# Fitting a nanobody to an acidic helical surface

How does a binder hold a surface where carboxylates lie beside nonpolar side chains? Covering hydrocarbon is usually favorable, but covering a charge strips away water whose interactions must be replaced. This problem arises on the helices of our target, a pectinesterase inhibitor domain-containing protein from Pentapetalae.

Target sequence: MGISNSKKTLILFQLILQLTLIHSAITPQSSTEFIKSSCSSTTYPRLCFSSLSVHANAIQTSPRLLATAALSVSLSSVKSTATQILKLSHSHGLPSRDVSALDDCLEELSDSVDSLAASISEMPKLRGTNFDLAMSNVQTWVSAALTDETTCSEGFQGKTVNGGVKGAVRTKIVNIAQLTSNALSLINRIADLH

Starting nanobody: QVQLVESGGGMVQPGGSLRLSCAASGFIFSIYRMSWVRRAPGKGPEWVSDITGVAGRTWYADSVKGRFTISRDNAKNTLYLQMNSLKPEDTALYYCARHQKTGRGRSLHWGQGTQVTVSS

This is the structural model for those sequences.
């Protein structure tokens, strides 16, 4: 059973095309397209993409690694915002009511840090035999983190918020809530597709 | 990894004083509400005192009010308990505790404790 030289050349060309397509599927551009497509279903798609596209190498095309990266971005942003609120709490001339409101907000953000950290630690278990328990834990803990951040944000809309510096801090608190909301959306998509 | 290491315990006579310290690491100490909790021989845990992250607000159990002072140094990541006018009933293992909340409930992360013994 002989194969002609023309058929051997066509078969080799088809194999090269298949290898090229496989290589393209695992490149950073393919990961970036995966992130963009996944973010399109979140409540804040532009923020989702801008915050996650820089992590394409860590995410590849894994929905689990994408959601883990989203949680890590949220956690880092909550910690950074908490540090800025702490610096604000040391500002000269703040009324005692404003200091108390900043204290209360820091407690909410520390609760969010705890829940997000626990969620990140739970994410690897989604590959295992206890998917349902791990998914329930992560969904519960990320939802609680979002509630904590939202509670802090609402506290800064009221009569306890003064000046332009506090306005900038409130904007950062809203931003971390949006990041956490996007992370929860990506987690819920994993549950829907499982 | 969250770590809390208590020190400063020992034996003291009634009416004496001790200062407990707690070295914290592995988390942003300054944003967490911190507690002292004690466990007397044969008893469950008893809350002693709380302090908020900005070092503005403190609370005490009735049994220690006026005798104990909680404080913190956020620059050194250290929690303190100044204990004055000690009584035999203050004899306990004293724990530094960090409040934590993971979606389903609140719990304490605490260290190994430091022993305080008040006796003649």

All structures and binding effects here come from computation, not measurement. Numbering runs sequentially along each chain, without an antibody scheme, and CDR1, CDR2 and CDR3 are the nanobody's binding loops. Each trial mutates the working design, the best nanobody so far, and is compared with it.

## Trial 1: R106A

If R106A is the only change, does binding stay the same? No, it is predicted to fall sharply.

In CDR3, R106 forms a salt bridge with target D111. Alanine has neither the reach nor the charge for this, which may explain why the variant cannot be placed reliably on the target.

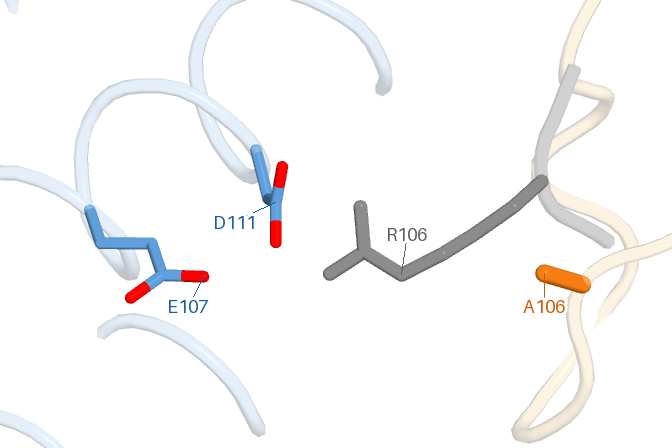
R106A near target E107 and D111, with the old side chain gray, the new one orange and target residues blue. Only one of the repeated predictions is pictured each time, with dashes for its possible hydrogen bonds; some don't hold up in repeat predictions, and the text doesn't count them.

## Trial 2: Q100L

After Q100L, how does the nanobody compare with the working design? It is predicted to bind far worse.

Q100 in CDR3 only grazes target D114, and the leucine variant has no dependable bound structure. So light a contact does not explain so large a loss.

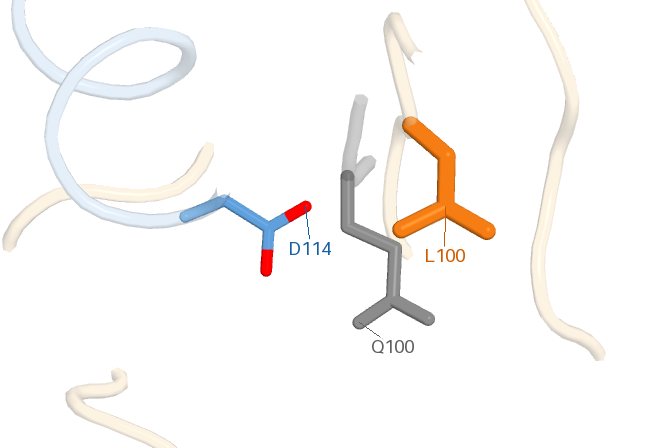
Q100L beside target D114.

## Trial 3: Y32V

Does Y32V make the complex less stable? Yes, its computed stability drops.

Y32 in CDR1 rests against target S110 and D114 and hydrogen-bonds to the latter. Valine is probably a poor substitute for the broad ring, though its placement is uncertain. The starting nanobody remains the working design.

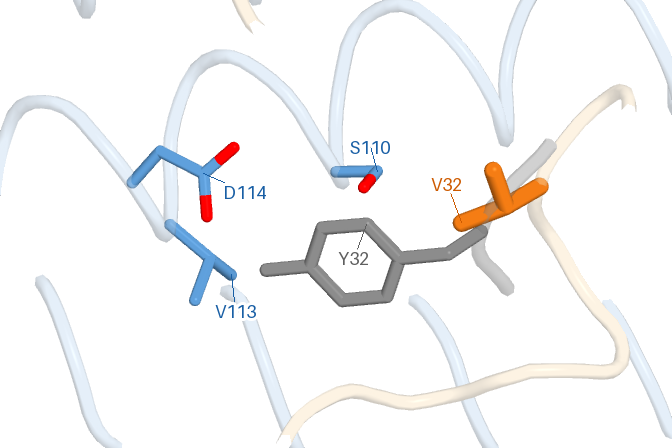
Y32V with target S110, V113 and D114.

## Trial 4: V54I and G103P

Suppose V54I and G103P go in together: what happens to binding? Predicted binding increases greatly, and both mutations carry forward.

In CDR2, V54 touches target S89 and L106. The larger isoleucine meets target L86, S89, V99, L102 and D103, keeping the backbone hydrogen bond to D103, while binder G56 gains its own. In CDR3, proline trades glycine's backbone bond to target S115 for contact with target W141. Both mutations plausibly bury more nonpolar surface, but this trial cannot divide the credit.

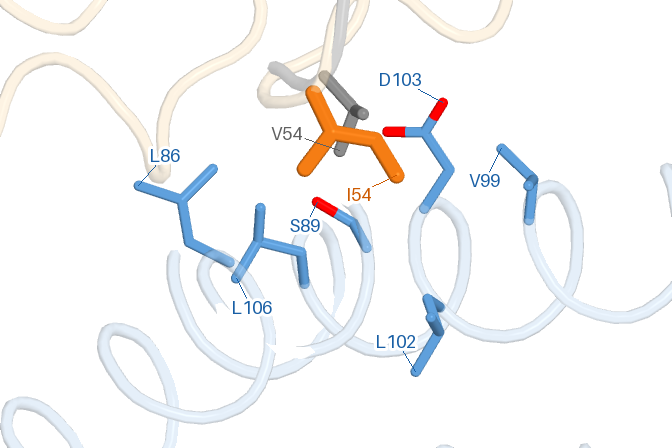
V54I among target L86, S89, V99, L102, D103 and L106.

## Trial 5: I28D and G56I

Will I28D and G56I let the nanobody engage more strongly? No, much weaker engagement is expected.

I28 in CDR1 lies against target K79, and the backbone of G56 in CDR2 bonds to target D103. Aspartate removes hydrocarbon, while isoleucine restricts a flexible backbone. Either could matter, and the variant's binding geometry is unresolved.

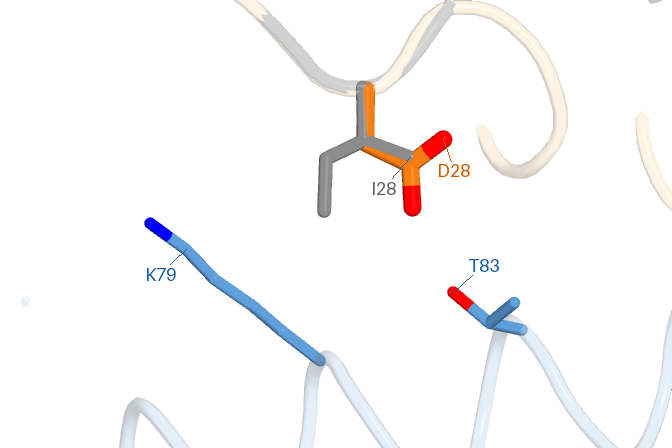
I28D near target K79 and T83, with the variant laid onto the earlier design's pose.

## Trial 6: I54V and K101R

With I54V and K101R as the only differences, is binding unchanged? No, it is predicted to decrease.

Valine gives up target L86, V99 and L102 while picking up L106, and binder G56 loses its bond to target D103. In CDR3, K101 touches target D111, bonds through its backbone to D114 and forms a salt bridge with D148. Arginine keeps these, adding a bridge to target D111 and a hydrogen bond to S115. Extra polar contacts thus do not guarantee a better design.

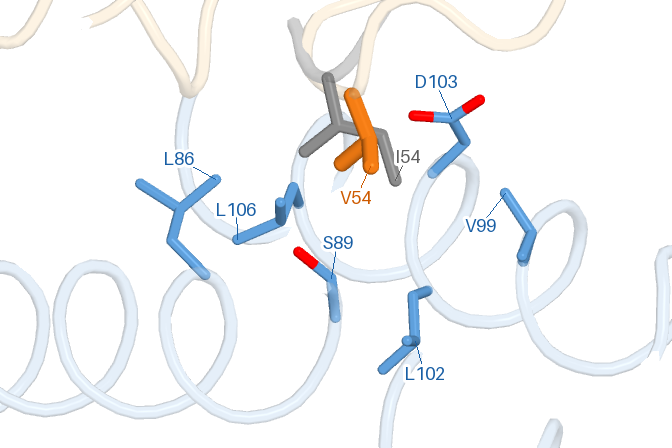
I54V with target L86, S89, V99, L102, D103 and L106.

## Trial 7: S30Q and Y32R

Following S30Q and Y32R, how does binding compare? It is far worse in the prediction.

At CDR1 position 30, glutamine touches target L86 as serine does. R32 forms salt bridges with target E107, D111 and D114, but binder I31 loses target A82, and binder G56 and K101 lose their backbone bonds to the target. The new charge pairs may come at the expense of overall fit, although neither mutation is isolated.

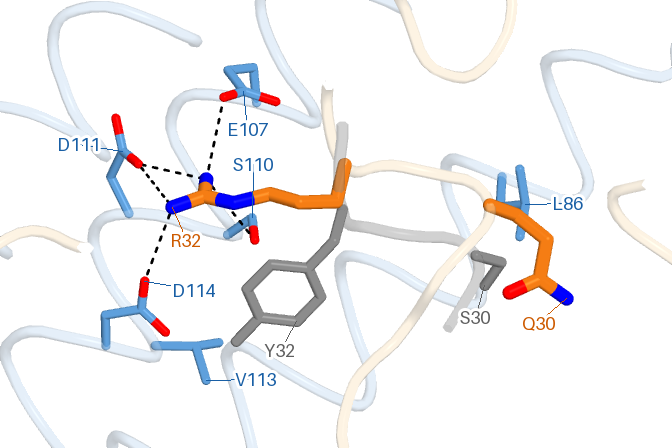
Y32R and S30Q with target L86, E107, S110, D111 and D114.

## Trial 8: I31V and Y32H

Do I31V and Y32H destabilize the association? Yes, the modelled complex is much less stable.

I31 in CDR1 contacts target A82, L106 and S110, next to where binder Y32 meets target D114. Both replacements are smaller and might loosen this patch, but no trustworthy structure shows which matters.

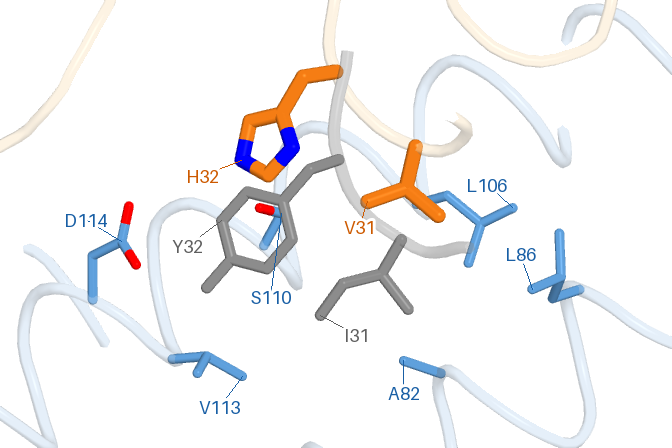
I31V and Y32H near target A82, L86, L106, S110 and D114.

## Trial 9: Y32L

Will Y32L strengthen the hold on the target? No, the predicted hold is far weaker.

Leucine offers neither tyrosine's flat face against target S110 and D114 nor its hydrogen bond, and the variant settles into no clear arrangement. Nonpolar bulk alone seems insufficient here.

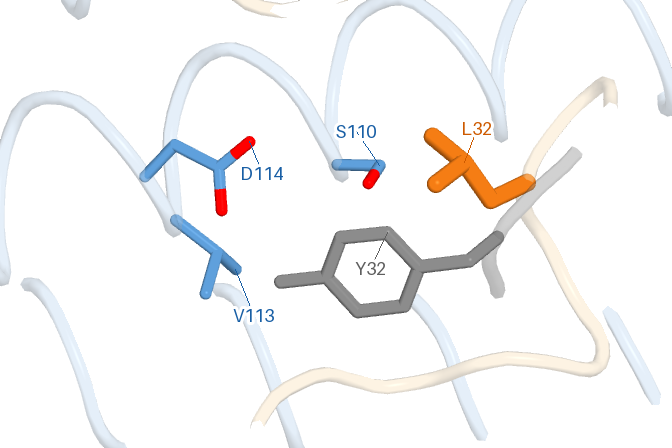
Y32L beside target S110, V113 and D114.

## Trial 10: I28E

Does I28E let the nanobody bind more tightly? No, computed binding weakens greatly.

Glutamate might seem a natural partner for target K79, but no reliable complex emerges. Lysine also has a long hydrocarbon stem, and isoleucine may suit that better than an acid that is costly to dehydrate.

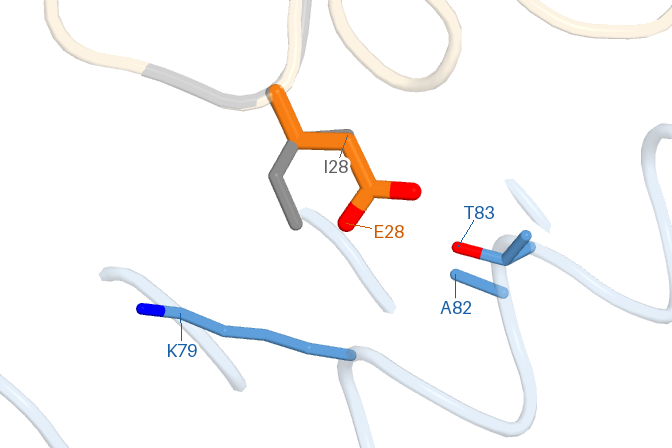
I28E near target K79, A82 and T83, with the variant overlaid on the earlier design's pose.

## Trial 11: I54V

If I54V is the sole difference, does binding hold steady? No, predicted binding decreases.

Valine again loses target L86, V99 and L102. Binder A55 and R57 gain interactions with target D103 as binder G56 loses its bond, apparently without making up the deficit. This isolates a benefit from isoleucine's extra carbon.

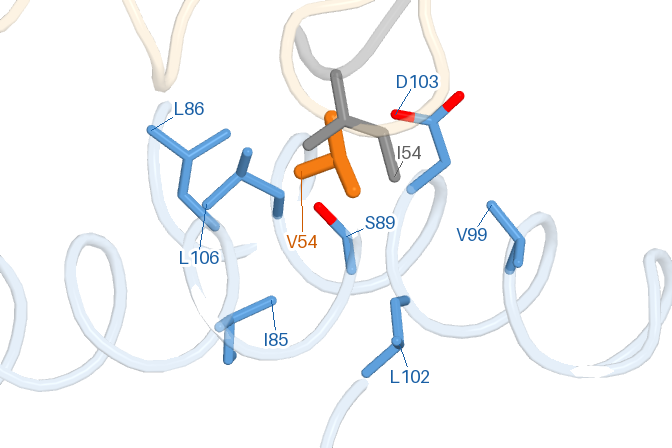
I54V among target I85, L86, S89, V99, L102, D103 and L106.

## Trial 12: K101H

How does the nanobody fare after K101H? It is expected to bind much worse than the working design.

Histidine touches and hydrogen-bonds to target D111, but lysine's salt bridge to target D148 and backbone bond to D114 disappear. A long, positive side chain seems to suit this acidic patch better than a shorter, mostly neutral ring.

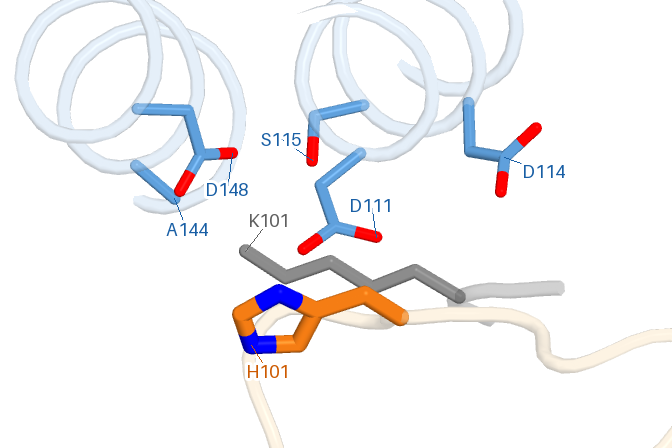
K101H with target D111, D114, S115, A144 and D148.

## Trial 13: Y32Q

Does Y32Q make the association less stable? Yes, by a large predicted margin.

Glutamine hydrogen-bonds to target S110 but loses the ring's packing and the bond to target D114. Binder I28, I31 and R33 also lose contacts with target K79, A82 and E107, respectively. The ring may help seat the whole loop.

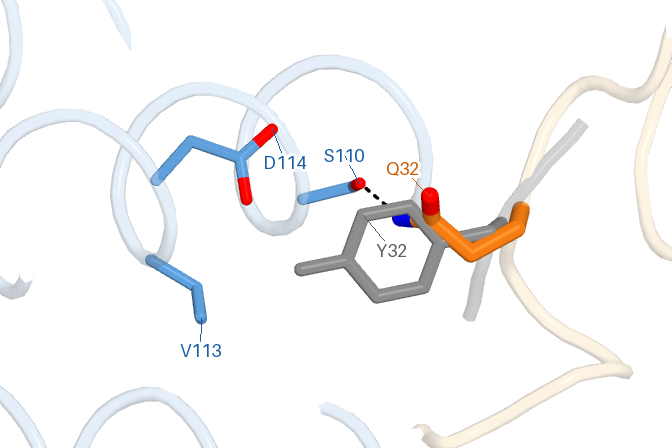
Y32Q near target S110, V113 and D114.

## Trial 14: Y32F and G56E

What happens to binding on introducing Y32F and G56E? It is predicted to stay about the same, and neither is kept.

Phenylalanine still lies against target S110 and D114, without the hydrogen bond. E56 touches target V99 in place of glycine's backbone bond to target D103, with which binder R57 now pairs. The ring appears more important than its hydroxyl, though the mutations could offset each other.

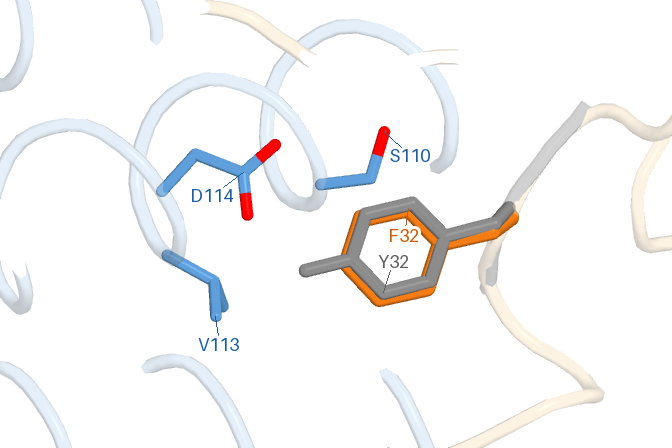
Y32F with target S110, V113 and D114.

## Trial 15: R106N

Will R106N give stronger engagement? No, modelled engagement is far weaker.

The salt bridge to target D111 vanishes, and asparagine finds no lasting contact. Together with the alanine variant, this suggests a need for arginine's reach and charge.

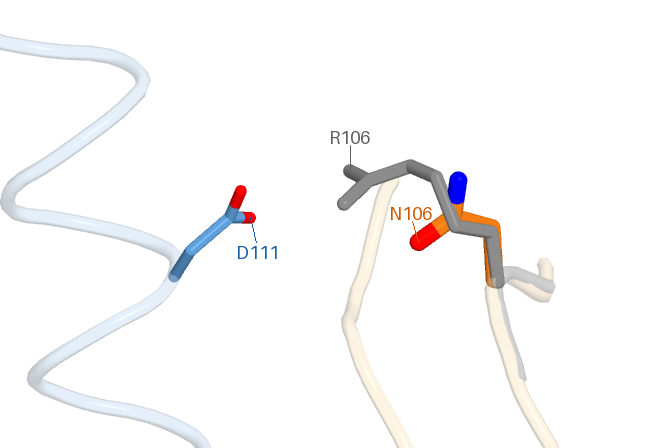
R106N beside target D111.

## Trial 16: R57K

If only R57K changes, does binding remain the same? No, it is predicted to increase, and the working design takes on K57.

This CDR2 residue exchanges a salt bridge with target D104 for a hydrogen bond to target S100. Binder A55 replaces G56 in bonding to target D103, and binder I54 gains target L106 while leaving S89. Lysine may let the loop settle better, but the contacts give no clear cause.

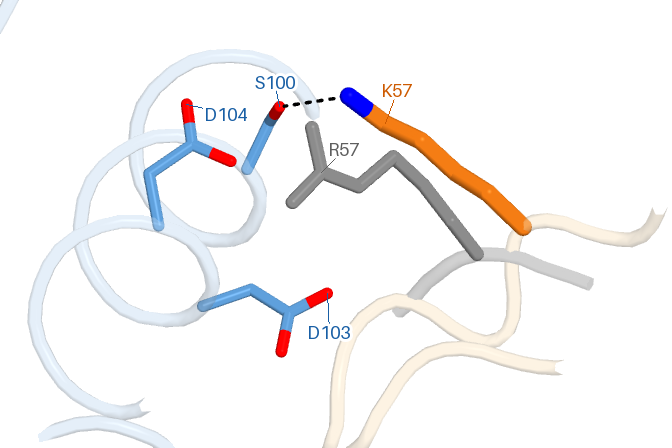
R57K with target S100, D103 and D104.

## Trial 17: I54V

With K57 in place, how does I54V compare with the working design? It is predicted to bind far worse.

Valine retains target D103 but loses isoleucine's contacts with target L102 and L106, and binder I31 parts from target L86. Again, the smaller side chain seems to underfill the nonpolar patch.

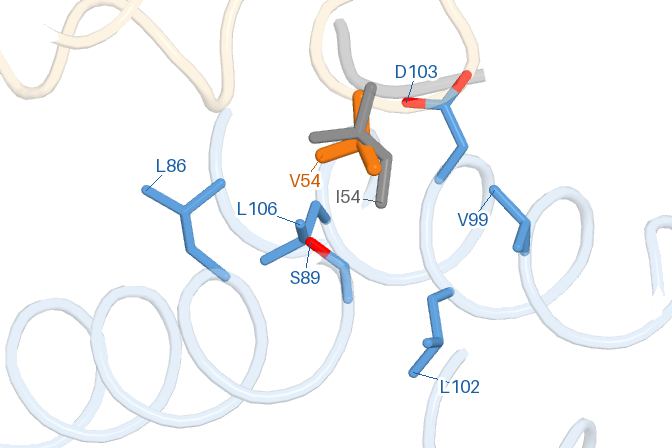
I54V near target L86, S89, V99, L102, D103 and L106.

## Trial 18: S30G

Does S30G make the complex less stable? No, computed stability rises, and the mutation is kept.

Serine rests against target L86, whereas glycine only brushes L86 and L106. The gains appear in CDR2: T52 presses against target D103, I54 regains target S89, and G56 takes over from A55 in bonding to D103. A smaller, more flexible residue in CDR1 may let the neighboring loop fit better.

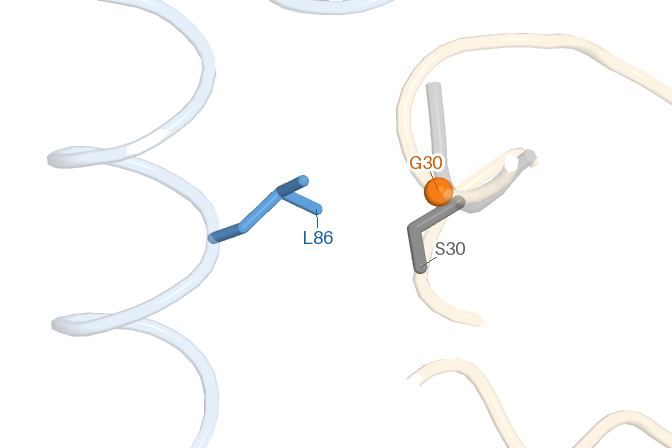
S30G beside target L86.

## What this target wants

The best design overall carries S30G, V54I, R57K and G103P. It is predicted to bind far better than the start, with a confidently modelled interface.

Final nanobody: QVQLVESGGGMVQPGGSLRLSCAASGFIFGIYRMSWVRRAPGKGPEWVSDITGIAGKTWYADSVKGRFTISRDNAKNTLYLQMNSLKPEDTALYYCARHQKTPRGRSLHWGQGTQVTVSS

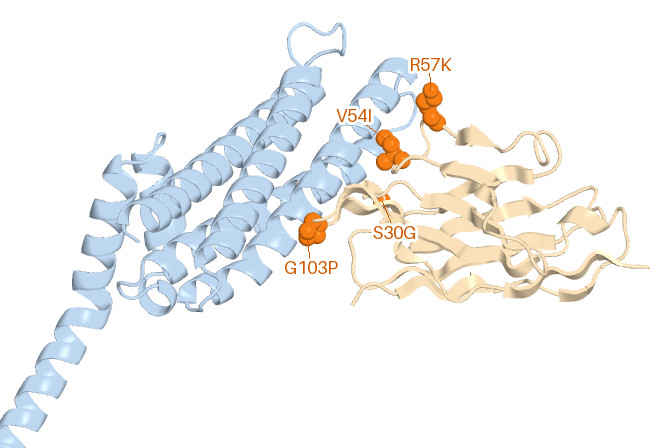
The whole final complex, with the target pale blue, the binder pale orange and side chains that differ from the start as orange spheres.

The predictions favor isoleucine at binder position 28 against target K79, and at 54 against the patch around target L102 and L106. Binder I31 covers adjoining nonpolar surface, while position 32 does best with a six-membered aromatic ring over target S110 and D114.

Among the target's acids, the predictions favor long, positive side chains, with binder K101 reaching D148 and binder R106 reaching D111. Target D103 takes hydrogen bonds from binder T52 and the CDR2 backbone. Glycine at binder position 30 and lysine at 57 are also preferred. Binder P103 meets target W141, though its separate contribution is untested.

The predictions argue against an acid at binder position 28, shortening I54, replacing the ring at 32 with an aliphatic or polar chain, and removing the charge at 101 or 106. An added charge pair appears to be no substitute for a close fit.